Scientist: The target is a thioesterase domain-containing protein from Penicillium salamii.

Target sequence: MVMHLGSDVCSHPGVVHGGLLATLLDESFAWCCFPRFPKRVGVTANLSVDYRAPALADSYFLLNAEIVKLEGRKAWLEGRIETLEAGGADSTLIAEAHALFVEPKQADGLGGVYLT

Starting minibinder: LHLLPLKGGIYFIPLPPDDDLSDKDKKKESNYMAYHFMNELKKSNLSPKEKKIMKKMFELYVIILKKKGYSTEKYKKILKYLSQ

Computed backbone of the complex, before any changes:
């Protein structure tokens, strides 16, 4: 995913909100794994984000996400956000993430517990 | 989250899957995506500032598509549209 993140999404002057980076990773992971589930839907069971460098506002970024393991109703994912520059300059690693997504049971078979 | 453009200073363009597509299927996929991106750009009523941002994003996107072996011919029209 090629991205531009503007000044309106900063937590500090000129620095993109870390929570937004986590949200973008979470959404990208969902895009990756939902089609692989029989019901084509999942929920985030775990999201772990390591912030390696500040994401500067008004900059361009590349987000990569991939499934590293798919087993039953569970998908484990890895992703990263890097700077993206046209001049062929080396990218800077902004964030790394790991996630576990789980397909919920339909109609909450036994999961009807939270309907009670 | 989707295309173009998001309010609040967030813009993104999804990449095609990292699959074992043939050169023919890669061309079909990149042409399909370019057609839909052009339609979304025209619907978005972009400001001149937004057009500058989107133009740079598509320039970077084209570089990545070429590196992955995708056809980029249909993206020339997008770049021309954003250059008005």
């Amino acid at each position: 995913m090629v991205m531009h993140l503007g000044s309106d999404v900063c937590s500090h002057p000129g620095v993109v909100h870390g929570g937004l980076l986590a949200t973008l990773l979470d959404e990208s992971f969902a895009w990756c794994c939902f089609p692989r589930f029989p019901k084509r839907v999942g929920v985030t069971a775990n999201l772990s984000v390591d912030y390696r460098a500040p994401a500067l506002a008004d900059s361009y970024f590349l987000l990569n996400a991939e499934i590293v393991k798919l087993e039953g109703r569970k998908a484990w994912l890895e992703g990263r956000i890097e700077t993206l520059e046209a001049g062929g300059a080396d990218s800077t690693l902004i964030a790394e993430a790991h996630a576990l997504f789980v397909e919920p049971k339909q109609a909450d078979g036994l999961g009807g517990v939270y309907l009670t | 989250l989707h295309l173009l453009p998001l309010k609040g200073g967030i813009y993104f363009i999804p990449l095609p899957p990292d699959d074992d597509l043939s050169d023919k299927d890669k061309k079909k996929e990149s042409n399909y995506m370019a057609y839909h991106f052009m339609n979304e750009l025209k619907k978005s009523n972009l400001s001149p500032k937004e057009k500058k941002i989107m133009k740079k994003m598509f320039e970077l996107y084209v570089i990545i598509l070429k590196k992955k072996g995708y056809s980029t011919e249909k993206y020339k029209k997008i770049l021309k549209y954003l250059s008005q």

Colleague: Every structure and every change in binding here comes from a computer prediction, and none is measured.

Scientist: What does L15F do to the binder?

Colleague: It performs on a par with the starting design in silico. The binder's loop residue Leu15 touches target Met1, and the larger phenylalanine also reaches target Val2 and Leu62. Meanwhile, binder Leu60 loses touch with target Glu85. The wider reach brings no net gain, so the starting design remains the current lead.

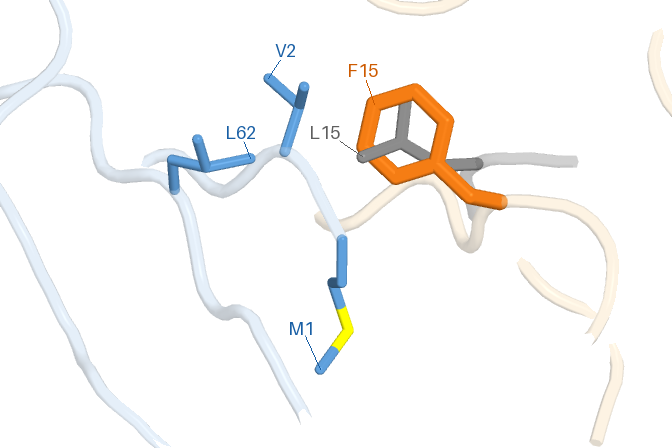
L15F beside target Met1, Val2 and Leu62, with the old side chain gray, the new one orange and the target's residues blue. Dashes in these pictures mark polar contacts in a single prediction; the text counts only contacts that most of the models share.

Scientist: What about F12M+L60F?

Colleague: This design outperforms the start in silico and becomes the current lead. On the binder's second strand, Met12 lies against target Met1 and Met3, as phenylalanine does. On its second helix, Phe60 keeps leucine's contacts with target Tyr60, Leu84, Glu85 and Ala86, while binder Ile64 loses target Leu84. A flexible methionine or a broader ring may fit the same surface better, but neither mutation can be credited alone.

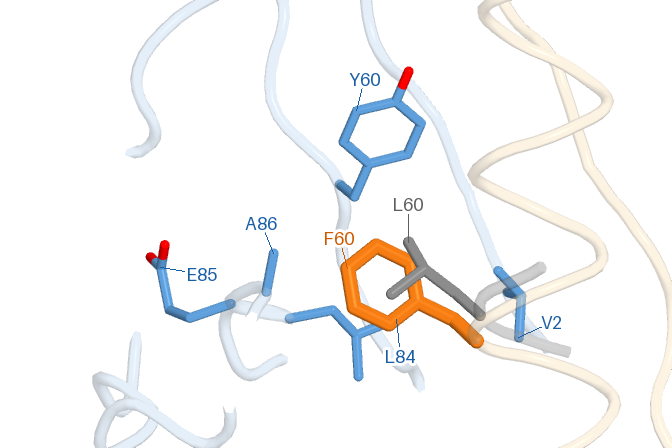
L60F with target Val2, Tyr60, Leu84, Glu85 and Ala86.

Scientist: With those carried forward, how does G8K fare?

Colleague: The prediction is essentially unchanged, and the mutation is left out. Whether glycine or lysine, this binder loop position only grazes target Asp8 and Val9, so the added positive charge finds no firm partner in this design.

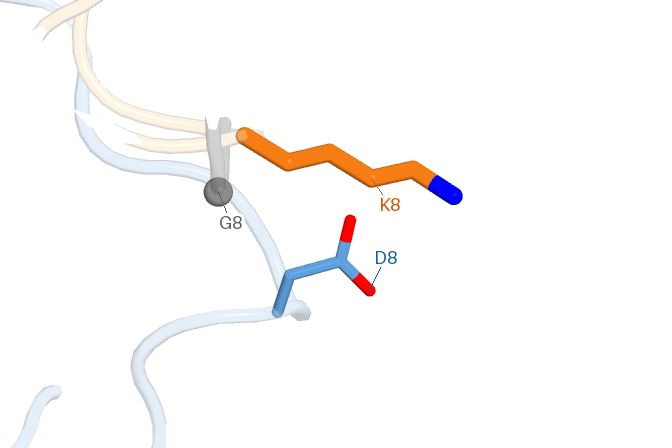
G8K with target Asp8.

Scientist: And Y11F+L15F?

Colleague: It ties with the current lead in silico and is not kept. Removing the hydroxyl from binder Tyr11, on the second strand, preserves both the packing and the backbone hydrogen bond with target His4. Binder Phe15 again extends beyond target Met1 to Val2 and Leu62, with no evident benefit.

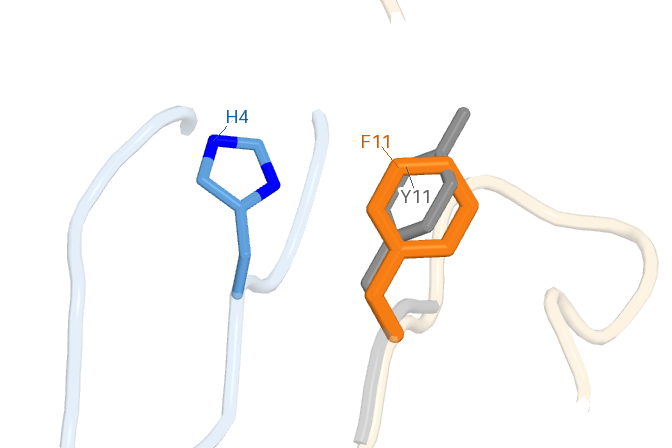
Y11F, from Y11F+L15F, with target His4.

Scientist: What does Y11F do by itself?

Colleague: Again the computed result is level, so the current lead stands. Binder Phe11 meets target His4 just as tyrosine does, and binder Ile53 picks up a contact with target Tyr60. The hydroxyl seems dispensable, which makes sense because the hydrogen bond runs between backbones.

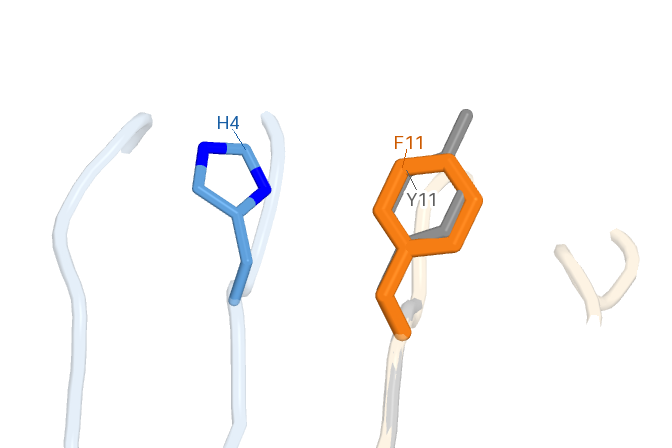
Y11F with target His4.

Scientist: What happens with I13E, farther along that strand?

Colleague: It underperforms the current lead by a wide margin in silico and is dropped. The backbone hydrogen bond to target Val2 survives, and binder Met12 even gains target Leu24, so the contacts don't explain the loss. One possibility is that a charge is costly in these largely nonpolar surroundings. Glutamate also favors a strand less than the branched isoleucine does.

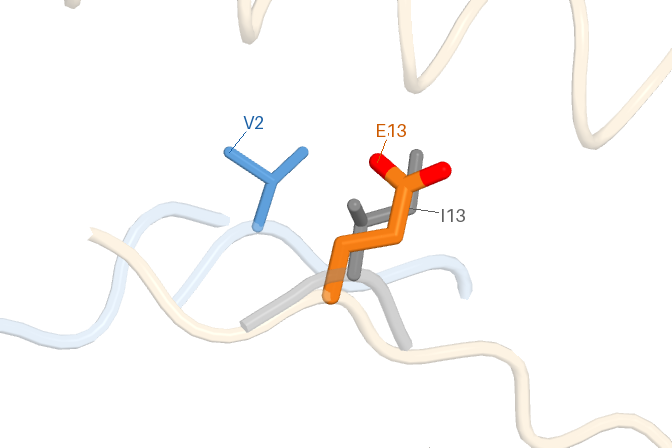
I13E with target Val2.

Scientist: How does P14M+I53G compare?

Colleague: In silico it falls far below the current lead, and both mutations are discarded. In the binder's loop, Pro14 only brushes target Met1, whereas methionine rests against target Met1 and Trp31. On the second helix, replacing Ile53 with glycine removes the packing against target His4 and leaves a faint contact with target Tyr60. Glycine also tends to destabilize helices, which makes it a plausible culprit, though losing the rigid proline could matter too.

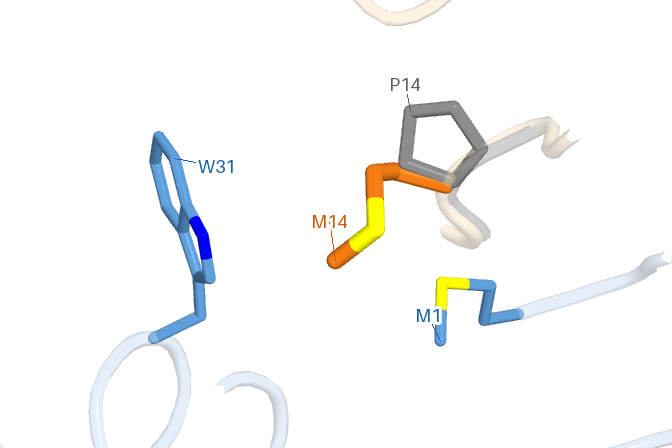
P14M with target Met1 and Trp31.

Scientist: What comes of L1V+K56W?

Colleague: The pair underperforms heavily in silico and is set aside. The binder's first residue skims target Trp31 either way. On the second helix, Trp56 keeps lysine's contact with target Tyr60 and adds target Ala86. These contacts don't account for the decline, and the two mutations cannot be separated, but touching more of the target is clearly no guarantee of improvement.

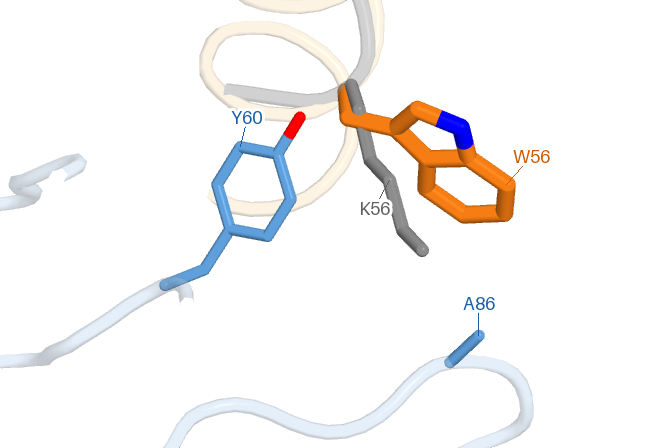
K56W with target Tyr60 and Ala86.

Scientist: And P5K+Y11F+L15F?

Colleague: This one outperforms the current lead in silico, and all three mutations carry forward. On the binder's first strand, Pro5 has no consistent contact, while lysine comes just within reach of target Glu27. Binder Phe11 keeps the backbone bond to target His4 but loses the packing there. Binder Phe15 spreads from target Met1 to Val2 and Leu62, and its backbone now hydrogen-bonds to target Trp31. Binder Pro14 and Pro17 also settle against that tryptophan, and binder Met12 reaches target Leu24.

Scientist: Can any one mutation be singled out?

Colleague: Y11F+L15F alone is neutral, so P5K makes the difference in this combination. Attraction to the glutamate may help, or removing proline may let the strand and nearby loops sit better. Whether P5K would work without the other two is unknown.

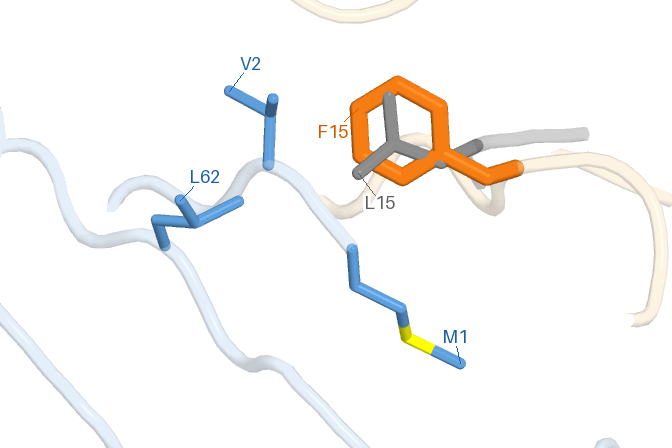
L15F, from P5K+Y11F+L15F, with target Met1, Val2 and Leu62.

Scientist: From there, what does F11L+I13L+F60I do?

Colleague: It sharply underperforms in silico, leaving the current lead in place. Both new strand leucines retain the backbone bonds, to target His4 and Val2. However, binder Ile60 holds only target Leu84, giving up phenylalanine's contacts with target Tyr60, Glu85 and Ala86. Binder Met12 also loses target Leu24, while binder Leu1 gains target Trp31. The shorter, beta-branched isoleucine may cover its patch poorly, although the strand mutations could share the blame.

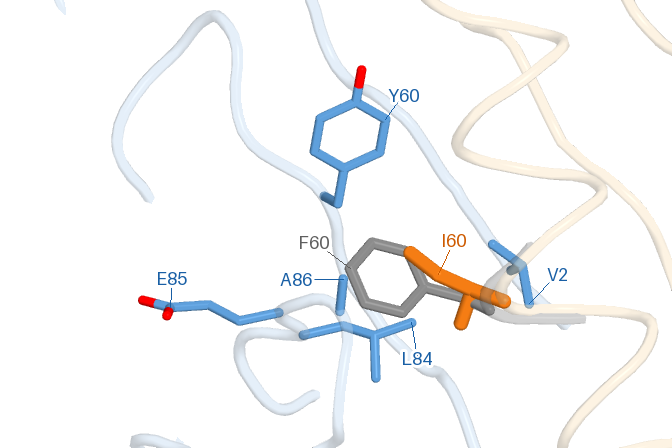
F60I with target Val2, Tyr60, Leu84, Glu85 and Ala86.

Scientist: How about I10F+P16L?

Colleague: The computed result is far worse than the current lead, so neither stays. On the second strand, binder Ile10 nestles among target Leu5, Val9 and Leu20, and phenylalanine loses Val9. In the loop, Leu16 gives up proline's light touch on target Trp31. Binder Phe15 loses its hydrogen bond to that tryptophan, binder Pro17 leaves it too, and binder Met12 parts from target Leu24. The ring may be the wrong shape for the aliphatic patch, or the loop may need proline's stiffness.

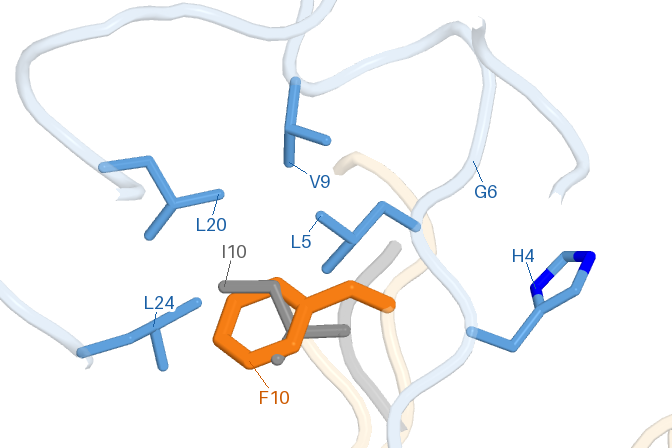
I10F with target His4, Leu5, Gly6, Val9, Leu20 and Leu24.

Scientist: What about K56Q+M57A+Y61I, all on the second helix?

Colleague: That design underperforms greatly in silico and is not retained. Binder Gln56 still meets target Tyr60, and binder Ile61 still meets target Val2. But where binder Met57 spans target Val2, Met3, His4 and Tyr60, alanine reaches only the tyrosine. The bond from binder Phe15 to target Trp31 goes, as does the contact of binder Ile64 with target Leu62, though the backbone of binder Ile53 gains a hydrogen bond to target Tyr60. A gap left by the methionine is a likely cause, but M57A is not isolated here.

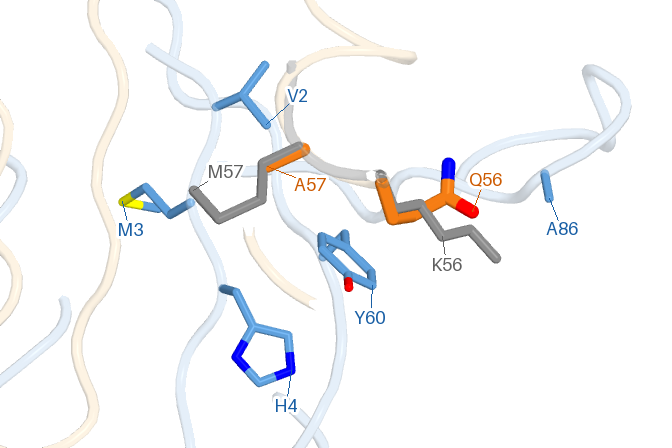
M57A and K56Q with target Val2, Met3, His4, Tyr60 and Ala86.

Scientist: Where does I13L+F15L+F60L land?

Colleague: It underperforms in silico, plainly though less severely, and the current lead holds. Binder Leu13 keeps the backbone bond to target Val2, and binder Leu60 touches the same residues as phenylalanine. Binder Leu15 retains target Met1 and Val2 but loses Leu62 and the bond to Trp31. Binder Pro17 also slips off that tryptophan, while binder Ile64 regains target Leu84. The smaller side chains may fill the interface less fully, although I13L could also contribute.

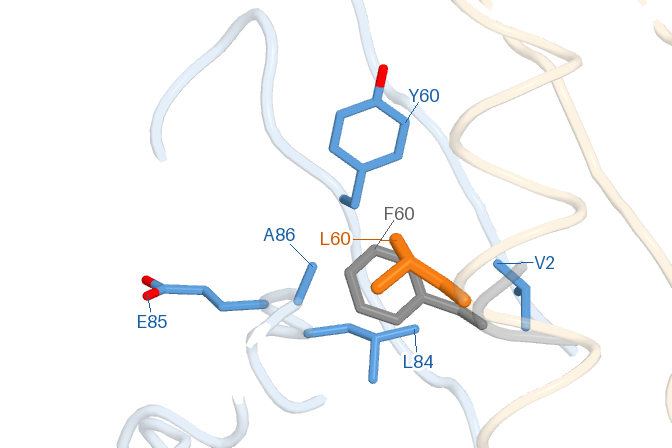
F60L with target Val2, Tyr60, Leu84, Glu85 and Ala86.

Scientist: What does G8K do on this background?

Colleague: Here it outperforms the current lead in silico and is adopted. Where glycine only skirts target Asp8 and Val9, binder Lys8 now lies against the aspartate, and binder Pro17 gains target Pro35. Opposite charges plausibly help. Since the same mutation is neutral before P5K+Y11F+L15F, the benefit seems to depend on how those mutations position the loop.

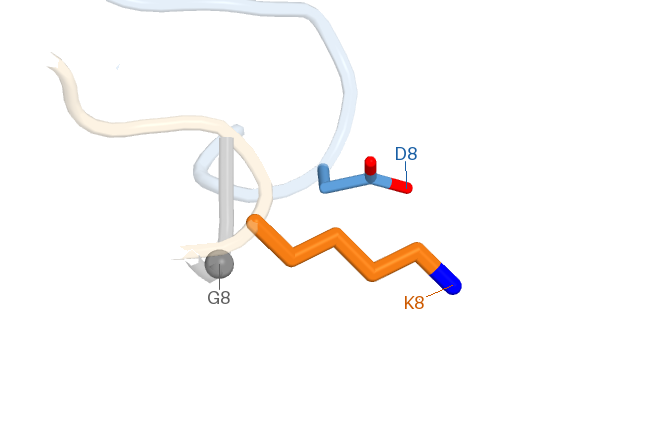
G8K with target Asp8.

Scientist: And reversing a charge with K56E?

Colleague: It makes no appreciable difference in silico, so lysine stays. The glutamate still leans against target Tyr60 and adds a hydrogen bond to it, while binder Ile53 loses contact with that tyrosine. The gain and loss may cancel, or both may be minor.

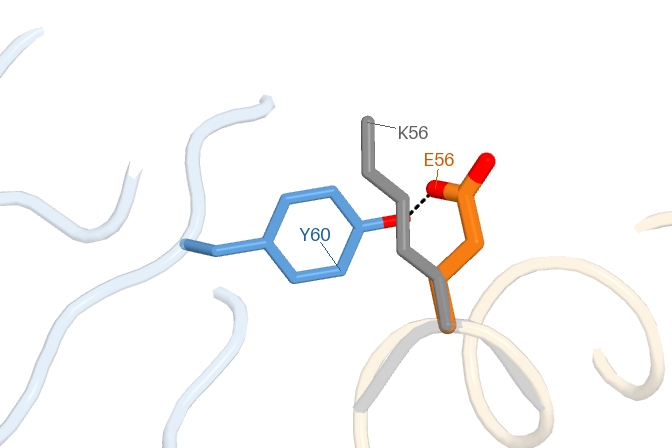
K56E with target Tyr60.

Scientist: What about removing the charge with K56M?

Colleague: That matches the current lead in silico without replacing it. Methionine lies against target Tyr60 as lysine does. Positive, negative and neutral side chains fare alike here, suggesting that charge matters little beside this ring.

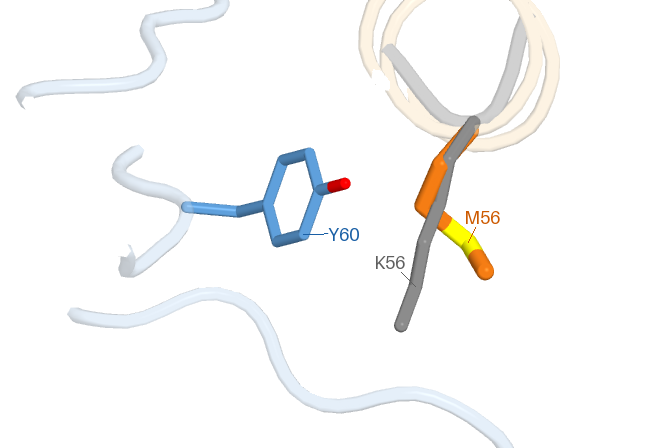
K56M with target Tyr60.

Scientist: How does P14Q+K56S+M57R turn out?

Colleague: It underperforms drastically in silico and is rejected. The prediction cannot place this binder reliably, so there are no new contacts to interpret. In the current lead, binder Pro14 touches target Met1 and Trp31, binder Lys56 touches target Tyr60, and binder Met57 bridges that tyrosine and target Val2, Met3 and His4. Burying arginine's charge there could be disruptive, but any of the mutations may contribute.

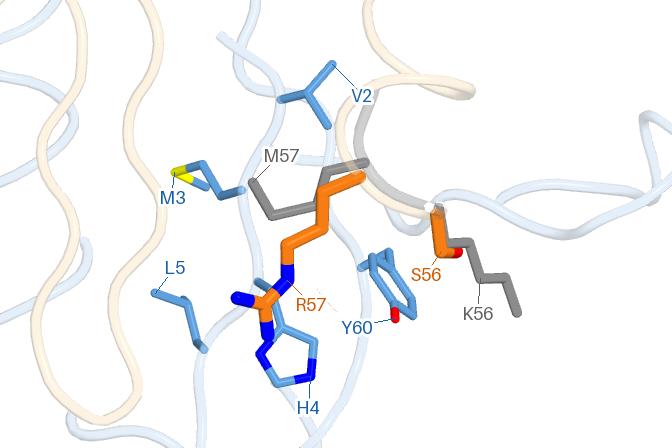
M57R and K56S, with the variant laid onto the earlier design's pose, beside target Val2, Met3, His4, Leu5 and Tyr60.

Scientist: Which design is best overall?

Colleague: The one carrying P5K+G8K+Y11F+F12M+L15F+L60F. It far outperforms the start in silico, and its interface is predicted with confidence.

Final sequence: LHLLKLKKGIFMIPFPPDDDLSDKDKKKESNYMAYHFMNELKKSNLSPKEKKIMKKMFEFYVIILKKKGYSTEKYKKILKYLSQ

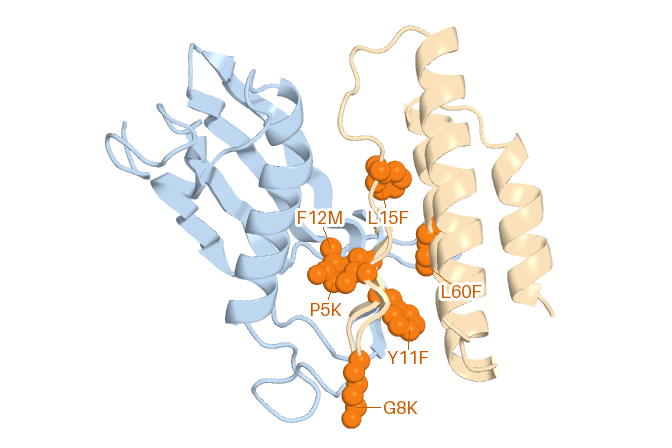
The whole final complex, with the target pale blue, the binder pale orange and the side chains that differ from the start as orange spheres.

Scientist: So what does this target want from a binder?

Colleague: The predictions favor backbone pairing of binder Gly9, Phe11 and Ile13 with target Gly6, His4 and Val2, supported by nonpolar side chains at binder Ile10 and Met12. Tyrosine or phenylalanine serves at position 11. In the following loop, they favor Phe15 against target Met1, Val2 and Leu62, with binder Pro14 and Pro17 against target Trp31. On the second helix, they favor a long, nonpolar Met57 and an aromatic Phe60 around target Tyr60, while binder position 56 accepts lysine, glutamate or methionine.

Around that core, the modelled charges are complementary. Binder Lys8 sits against target Asp8, and binder Lys5 and Asp20 form salt bridges with target Glu27 and Arg36, respectively.

The clearest thing to avoid is glutamate at binder position 13. With less certainty, because these mutations come in combinations, the predictions also disfavor bulky rings at 10 or 56, glycine at 53, alanine or arginine at 57, isoleucine at 60, and replacing the prolines at 14 or 16.